# Fitting a nanobody to an archaeal nucleotidyl transferase

How do you bind a surface that is partly oily and partly charged? This site mixes leucines and aromatic rings with glutamates, a lysine and a short polar turn. A binder has to cover the greasy parts without burying polar groups that have no partner.

The target is an archaeal polymerase nucleotidyl transferase domain-containing protein, possibly just one domain of it: MTVRQAILTGSRATGSYLEDSDVDLIIVSDDFSKMQLPERLRYLQKQWKSKIPLEAFGYTVDEFATLRRKSTYVKEAVRTGIVLVDRRTPTTS

The starting binder is a nanobody: QVQLQESGGGLVQAGGSLRLSCAASGGSISDYNVGWFRQAPGKEREFVAASYWLGGGTYYADSVRGRFTISRDNAKNTVYLEMNSLKPEDTAVYYCAAGDPGGYTVSRPRSYDFWGQGTQVTVSS

In silico complex, binder last:
């Protein structure tokens, strides 16, 4: 899968976590365009190898752009999260 | 700011069918995850079904899977719950709810910011 962005969010991003706190991730990839939202969660859970619980949601680039405008939750995640991956297409001009 | 109003509840015999409606105003239902919850007297509010904001999916409690269907009509700004093969244990007040489209867990009441007033469904044996 080609990951365009990955953001760690929630208590682990802010440093207010307990050792057993969930890992909250936002994964942005256009490979999700062929999956419905519940299927994306199952897919991401299947890739997760840790015993630490995962809360992850996958969005396409366009969906994430929409959510950055419309979702208080995603706005907060972008504001306070730790960017783990950022592979946006570079601009040559 | 979105306001939700349920309708379509009533009394029905076991094995019967009902369709609940959730009409939205003050905002577009297409911008939200939408869920149906129910609460019987003396019990906690229980998840029934959810429809994700992006036209990708639905999720059902095990107790209703195969019998209930959630759907949307964005042109009418309305969400439906079609209930078939009703049982006495389905008796409850049914609430629709709308939540932030970036919310992760659609089965939790805390994922929803806006709630309807509820409609009573009573299934007689």
């Amino acid at each position: 899968m080609t990951v365009r962005q990955a953001i760690l969010t929630g208590s682990r991003a802010t440093g207010s976590y307990l050792e057993d706190s969930d890992v909250d991730l936002i994964i942005v990839s256009d490979d999700f365009s062929k999956m419905q939202l519940p299927e994306r969660l199952r897919y991401l859970q299947k890739q997760w190898k840790s015993k630490i619980p995962l809360e992850a949601f996958g969005y396409t680039v366009d969906e994430f752009a929409t959510l950055r405008r419309k979702s208080t939750y995603v706005k907060e995640a972008v504001r306070t999260g730790i960017v783990l991956v950022d592979r946006r297409t570079p601009t040559t001009s | 700011q979105v306001q939700l109003q349920e309708s379509g509840g009533g009394l029905v015999q076991a094995g019967g069918s009902l369709r609940l409606s959730c009409a939205a105003s003050g905002g577009s239902i297409s911008d939200y995850n939408v869920g149906w919850f129910r609460q019987a007297p003396g019990k906690e509010r229980e998840f029934v079904a959810a429809s994700y904001w992006l036209g990708g999916g639905t999720y059902y409690a095990d107790s209703v899977r195969g019998r209930f269907t959630i759907s949307r009509d964005n042109a009418k700004n309305t969400v439906y719950l079609e209930m078939n093969s009703l049982k006495p244990e389905d008796t409850a007040v049914y609430y629709c709810a709308a939540g932030d489209p970036g919310g992760y867990t659609v089965s939790r009441p805390r994922s929803y910011d806006f709630w309807g007033q509820g409609t009573q469904v009573t299934v007689s044996s």

Residues are numbered sequentially along each chain, not by an antibody scheme. All structures and binding effects here come from computer prediction, with no laboratory test behind them. Each mutant is made from the best design so far and compared with it, and every change is in the binder.

## 1. What does D31Q/G57W/D100S do?

In CDR1, D31 forms a salt bridge with target K70. G57 in CDR2 grazes target Q36 and P38. D100 in CDR3 hydrogen-bonds to target S71 and the backbone of T72 and Y73.

Prediction: The modelled interaction gets weaker, and no reliable pose emerges. Removing two carboxylates with polar partners could be costly, as could the added bulk, but the effects cannot be separated.

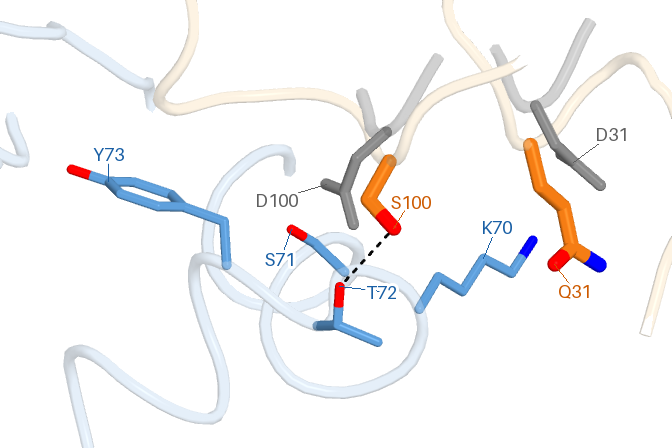
D100S and D31Q near target K70, S71, T72 and Y73, with old side chains gray, new ones orange and target residues blue. Throughout, dashed lines are the polar contacts of just the one model drawn; the text counts only contacts that most of the models share.

## 2. How does L54S compare?

L54 in CDR2 rests against E63 on a target helix. Serine is smaller and polar.

Prediction: Expected affinity is about the same, so L54 stays. S54 finds no lasting partner, and binder Y104 leaves target Y73. New contacts may compensate: binder Y59 meets target P38, binder P101 reaches target K70, and binder G102 hydrogen-bonds to target Y59.

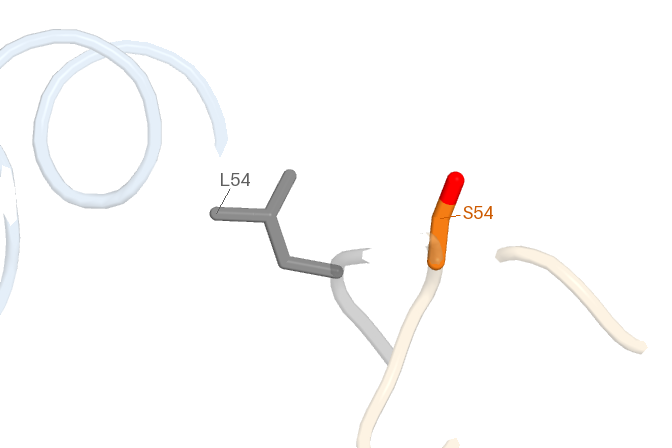
L54S, with the old binder overlaid on the new pose and no target residue close enough to draw.

## 3. What happens with P101G?

P101 in CDR3 lies against target L67 and S71. Glycine removes its ring.

Prediction: This change is expected to hurt, and the binder's placement becomes uncertain. Proline probably supplies both a compact nonpolar surface and a restrained backbone, and glycine offers neither.

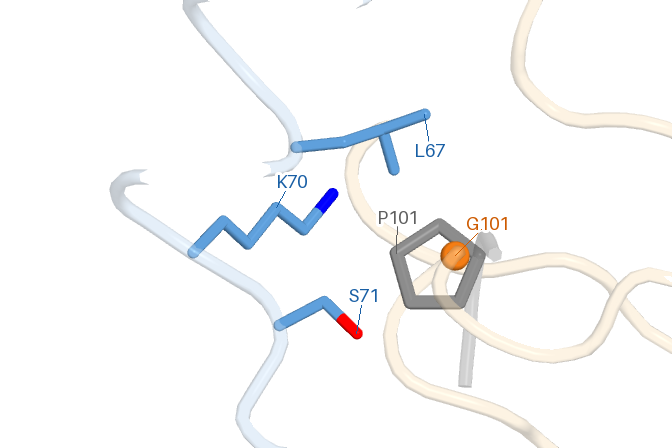
P101G beside target L67, K70 and S71.

## 4. What about D100K/G102A/Y104R?

All three positions lie in CDR3. D100 bonds to the target's S71–Y73 turn, the G102 backbone bonds to target S71, and Y104 touches target F57 and Y73.

Prediction: The mutant is predicted to impair binding severely, with no dependable pose. Lysine cannot accept aspartate's hydrogen bonds, and arginine brings charge to a largely nonpolar patch. Either could contribute, as could the extra methyl at 102.

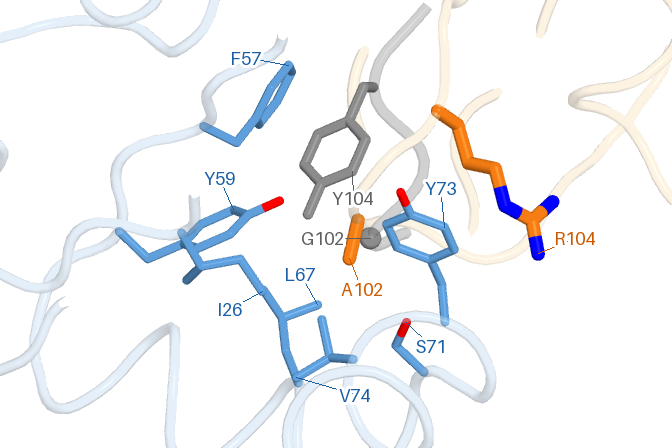
Y104R and G102A overlaid on the earlier pose, near target F57, Y59, L67, S71 and Y73.

## 5. How does P101Y fare?

Here a large aromatic side chain replaces the proline touching target L67 and S71.

Prediction: The modelled interaction gets much weaker and has no clear geometry. With both a smaller and a larger replacement faring poorly, proline's particular shape seems to matter.

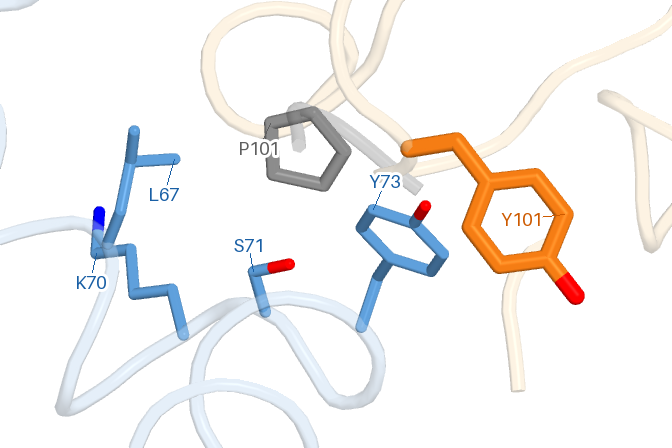
P101Y overlaid on the earlier pose, beside target L67, K70, S71 and Y73.

## 6. What is the effect of D100E?

D100 hydrogen-bonds to target S71 and the backbone just beyond it. Glutamate keeps the charge and adds one carbon.

Prediction: The change is expected to reduce affinity, and the pose is unresolved. Negative charge alone appears insufficient. The turn probably needs the carboxylate at aspartate's shorter reach.

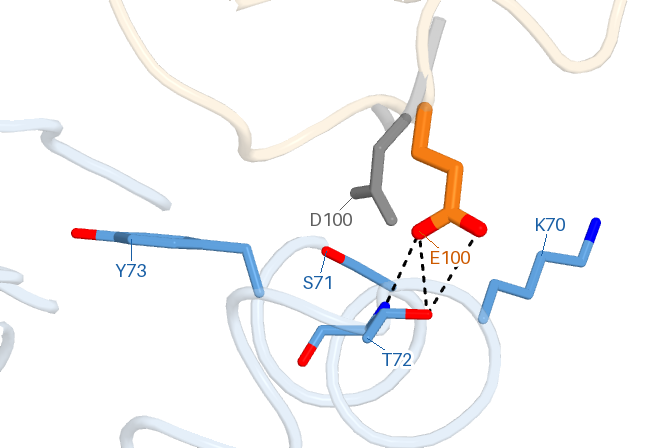
D100E beside target K70, S71, T72 and Y73.

## 7. What does W53L do?

W53 in CDR2 leans on the target helix at T66 and L67. Leucine is also hydrophobic, but smaller.

Prediction: W53L is predicted to improve binding, and this becomes the best design so far. L53 only brushes target K70, but the pose shifts. Binder L54 gains contacts with target Y59 and L67, and the backbone of binder S30 bonds to target K70.

In exchange, binder Y52 leaves target P38, binder Y104 leaves target Y73, and binder R108 loses its salt bridge to target E55. Removing the bulky ring may let neighboring residues settle more favorably.

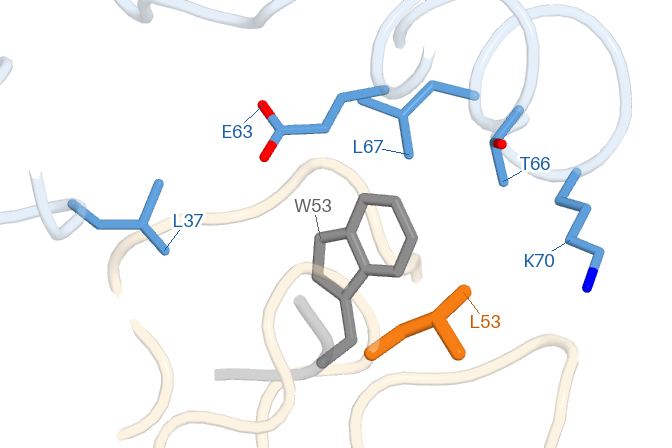
W53L with target L37, E63, T66, L67 and K70.

## 8. What happens with P101E?

In the shifted pose, P101 touches target L67, K70 and S71. Glutamate puts a negative charge near that lysine.

Prediction: The change is expected to hurt badly, leaving no trustworthy pose. Any attraction to target K70 apparently cannot replace proline's fit and rigidity.

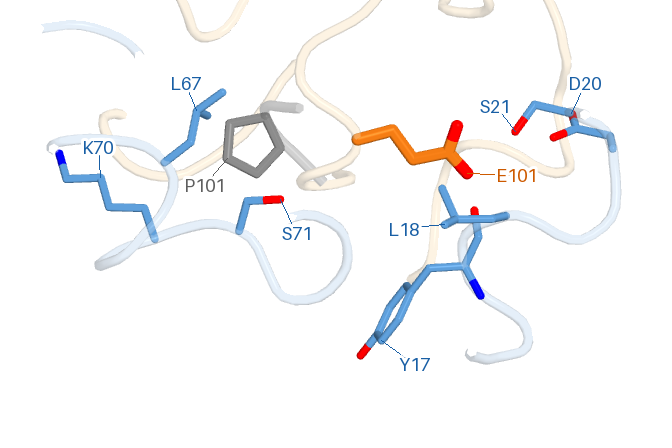
P101E overlaid on the earlier pose, with target residues including L67, K70 and S71.

## 9. How does R108H compare?

R108 in CDR3 now has no stable contact with the target. Histidine is shorter and usually neutral.

Prediction: The modelled interaction is essentially unchanged, and R108 stays. H108 has no regular partner either, so there is probably little to gain or lose.

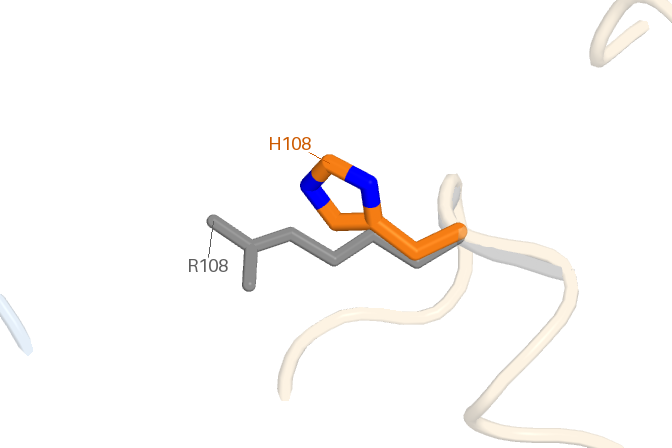
R108H, with the old binder overlaid on the new pose and no target residue close enough to draw.

## 10. What about S111P?

S111, late in CDR3, makes no consistent target contact. Proline would restrict the backbone there.

Prediction: No real effect on binding is expected, and the change is not kept. P111 also stays clear of the target, and the loop seems to tolerate it.

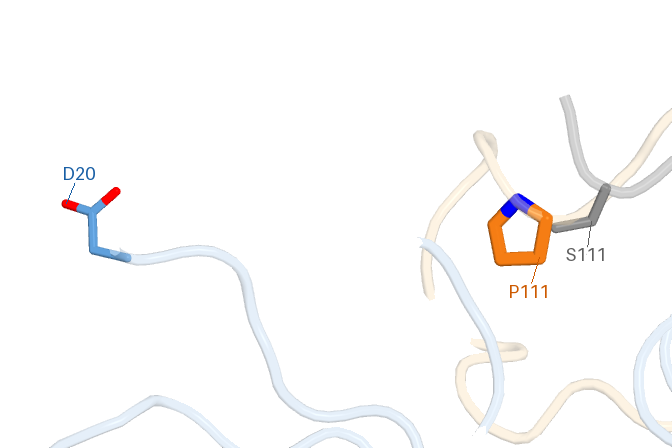
S111P with target D20.

## 11. How does D100Y fare?

An aromatic ring replaces the carboxylate that bonds to the target's S71–Y73 turn.

Prediction: D100Y is expected to reduce affinity sharply, and the complex cannot be placed with confidence. Together with D100E, this suggests the turn needs a short hydrogen-bond acceptor in just the right spot.

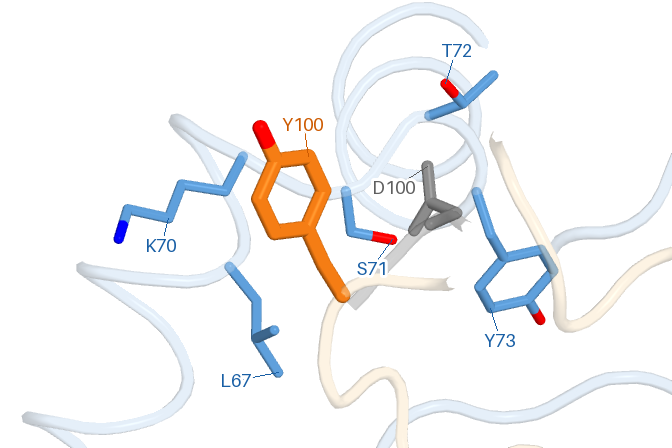
D100Y beside target L67, K70, S71, T72 and Y73.

## 12. What does S30D/P101G/D113R do?

S30 in CDR1 bonds through its backbone to target K70, and P101 sits against target L67, K70 and S71. D113 in CDR3 has no steady partner on the target.

Prediction: The modelled interaction gets far weaker, with no convincing pose. P101G is a likely contributor, given its earlier showing alone, but the two charge changes may share the cost.

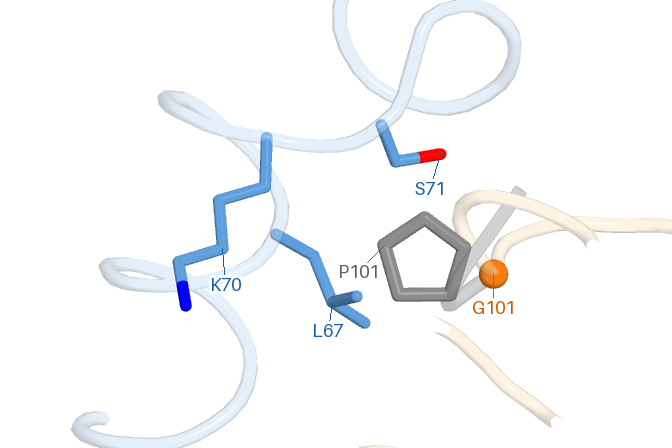
P101G near target L67, K70 and S71.

## 13. What is the effect of G103N/Y104P/P109I?

Within CDR3, G103 and P109 make no lasting target contacts. Y104 now rests on target L37, F57 and Y59 and hydrogen-bonds to the backbone of target G58.

Prediction: This mutant is expected to enhance affinity and becomes the best design so far. N103 lies against target F57. P104 gives up the hydrogen bond but touches target L41 as well as L37, F57 and Y59, while I109 makes no stable contact.

Binder Y52 returns to target P38, and binder R108 regains its salt bridge with target E55. Better coverage of the hydrophobic patch is a plausible reason, though no single change can be credited.

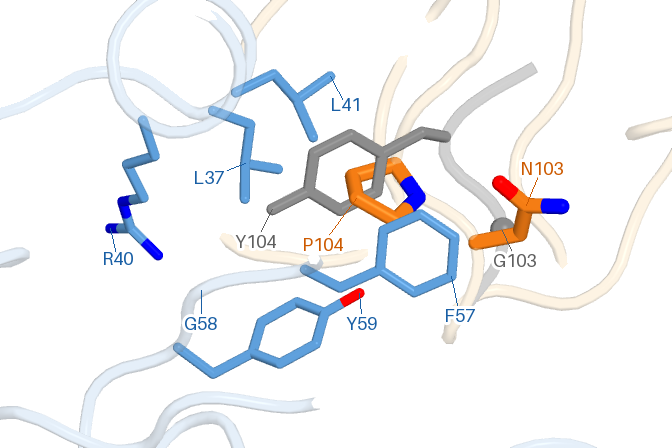
Y104P and G103N among target L37, L41, F57, G58 and Y59.

## 14. What happens with P101Q/G102L/P104T?

P101 touches target L67, K70 and S71, and the G102 backbone bonds to target Y59 and S71. P104 covers target L37, L41, F57 and Y59.

Prediction: These changes are predicted to impair binding heavily, and the pose is uncertain. Losing two prolines may loosen CDR3, and leucine may crowd the space at 102. Their separate roles are unknown.

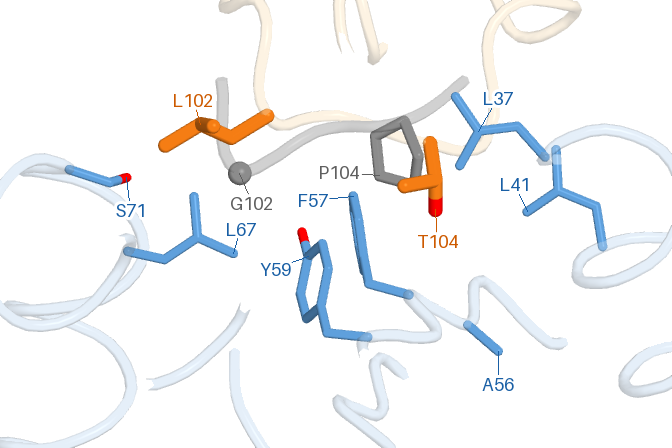
P104T and G102L with target L37, L41, F57, Y59, L67 and S71.

## 15. How does P104L compare?

P104 faces the patch formed by target L37, L41, F57 and Y59. Leucine is longer and frees the backbone.

Prediction: The modelled interaction gets much stronger, making this the best design so far. L104 touches the same residues, while binder L54 trades target T66 for L37. The partners alone do not explain so large a gain, but a branched hydrocarbon probably fills the space between them better.

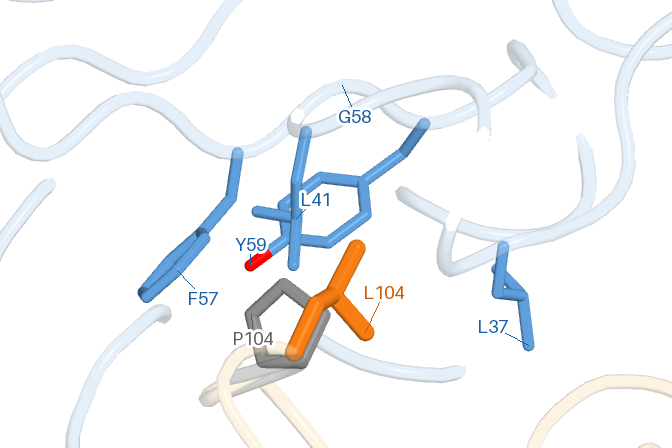
P104L among target L37, L41, F57, G58 and Y59.

## 16. What about N103G?

N103 lies against target F57. This change restores the starting glycine.

Prediction: The reversal is expected to hurt substantially. The F57 contact disappears, and binder G103 takes over from G102 in hydrogen-bonding to target Y59. Binder L54 also comes away from target L37, and binder D100 stops packing against target Y73. Alongside L104, asparagine seems both to cover F57 and to hold the loop in position.

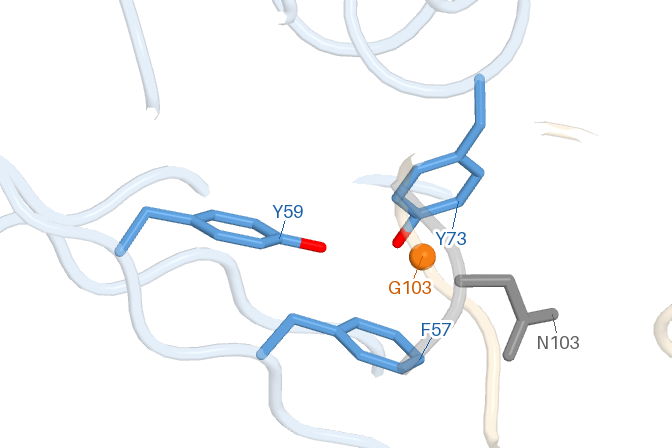
N103G near target F57, Y59 and Y73.

## 17. What does P101D do?

A short acidic side chain replaces the proline nestled against target L67, K70 and S71.

Prediction: A large drop in affinity is expected. D101 only skims those residues, binder S30 and D31 both lose target K70, and binder Y52 leaves target P38. New contacts from binder D100 to target T72, and from binder T105 to target E55 and F57, do not compensate. Again, proline's shape and stiffness look hard to replace.

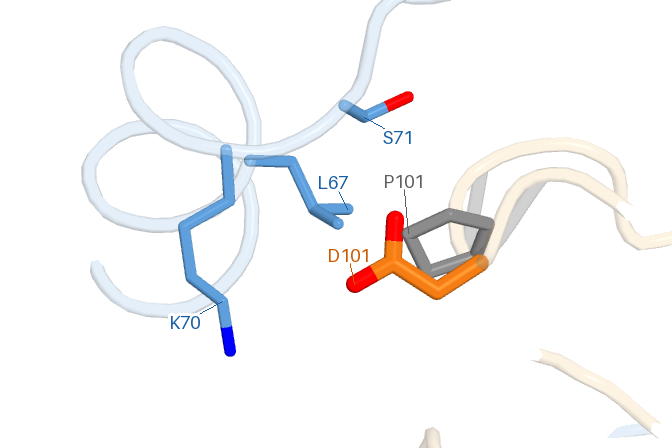
P101D beside target L67, K70 and S71.

## 18. How does R108S fare?

R108 forms a salt bridge with E55 on a target strand. Serine is short and uncharged.

Prediction: Modelled binding stays about level, so R108 remains. S108 has no lasting target contact, which suggests the bridge adds little, perhaps because water competes for both charges.

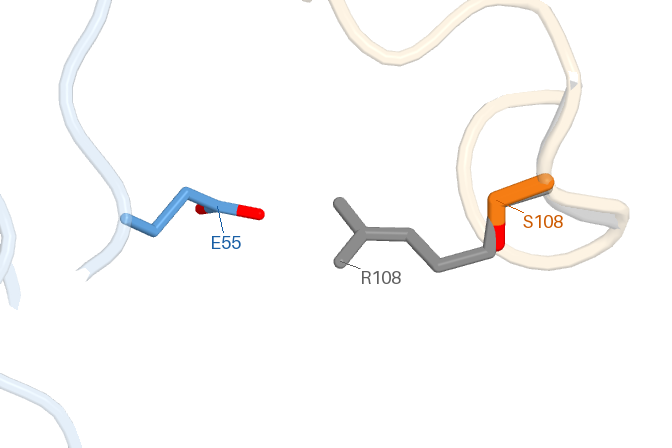
R108S with target E55.

## What this target wants

The best design overall is mutant 15, which carries W53L/G103N/Y104L/P109I and is predicted to bind far better than the start.

Its sequence is: QVQLQESGGGLVQAGGSLRLSCAASGGSISDYNVGWFRQAPGKEREFVAASYLLGGGTYYADSVRGRFTISRDNAKNTVYLEMNSLKPEDTAVYYCAAGDPGNLTVSRIRSYDFWGQGTQVTVSS

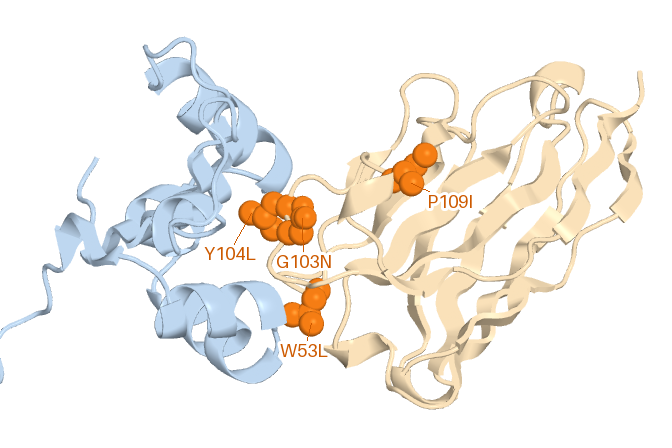
The final complex, with the target pale blue, the binder pale orange and side chains that differ from the start as orange spheres.

The predictions favor a CDR3 that matches both faces of the site. On the polar side, they favor aspartate at binder position 100 for the target's S71–Y73 turn and proline at 101 against target L67, K70 and S71. Binder G102 adds a backbone hydrogen bond, though it is never changed alone. On the oily side, they favor asparagine over glycine at 103, beside target F57, and leucine over proline at 104, among target L37, L41, F57 and Y59.

Around that core, leucine is preferred to tryptophan at binder position 53. Binder Y52 and L54 extend the nonpolar contact, and binder S30 and D31 engage target K70. Positions 108 and 111 tolerate the changes tried, and the value of I109 is unknown.

The predictions argue against lengthening or enlarging D100, replacing P101 even with an acid that might attract target K70, and stripping the side chain from 103.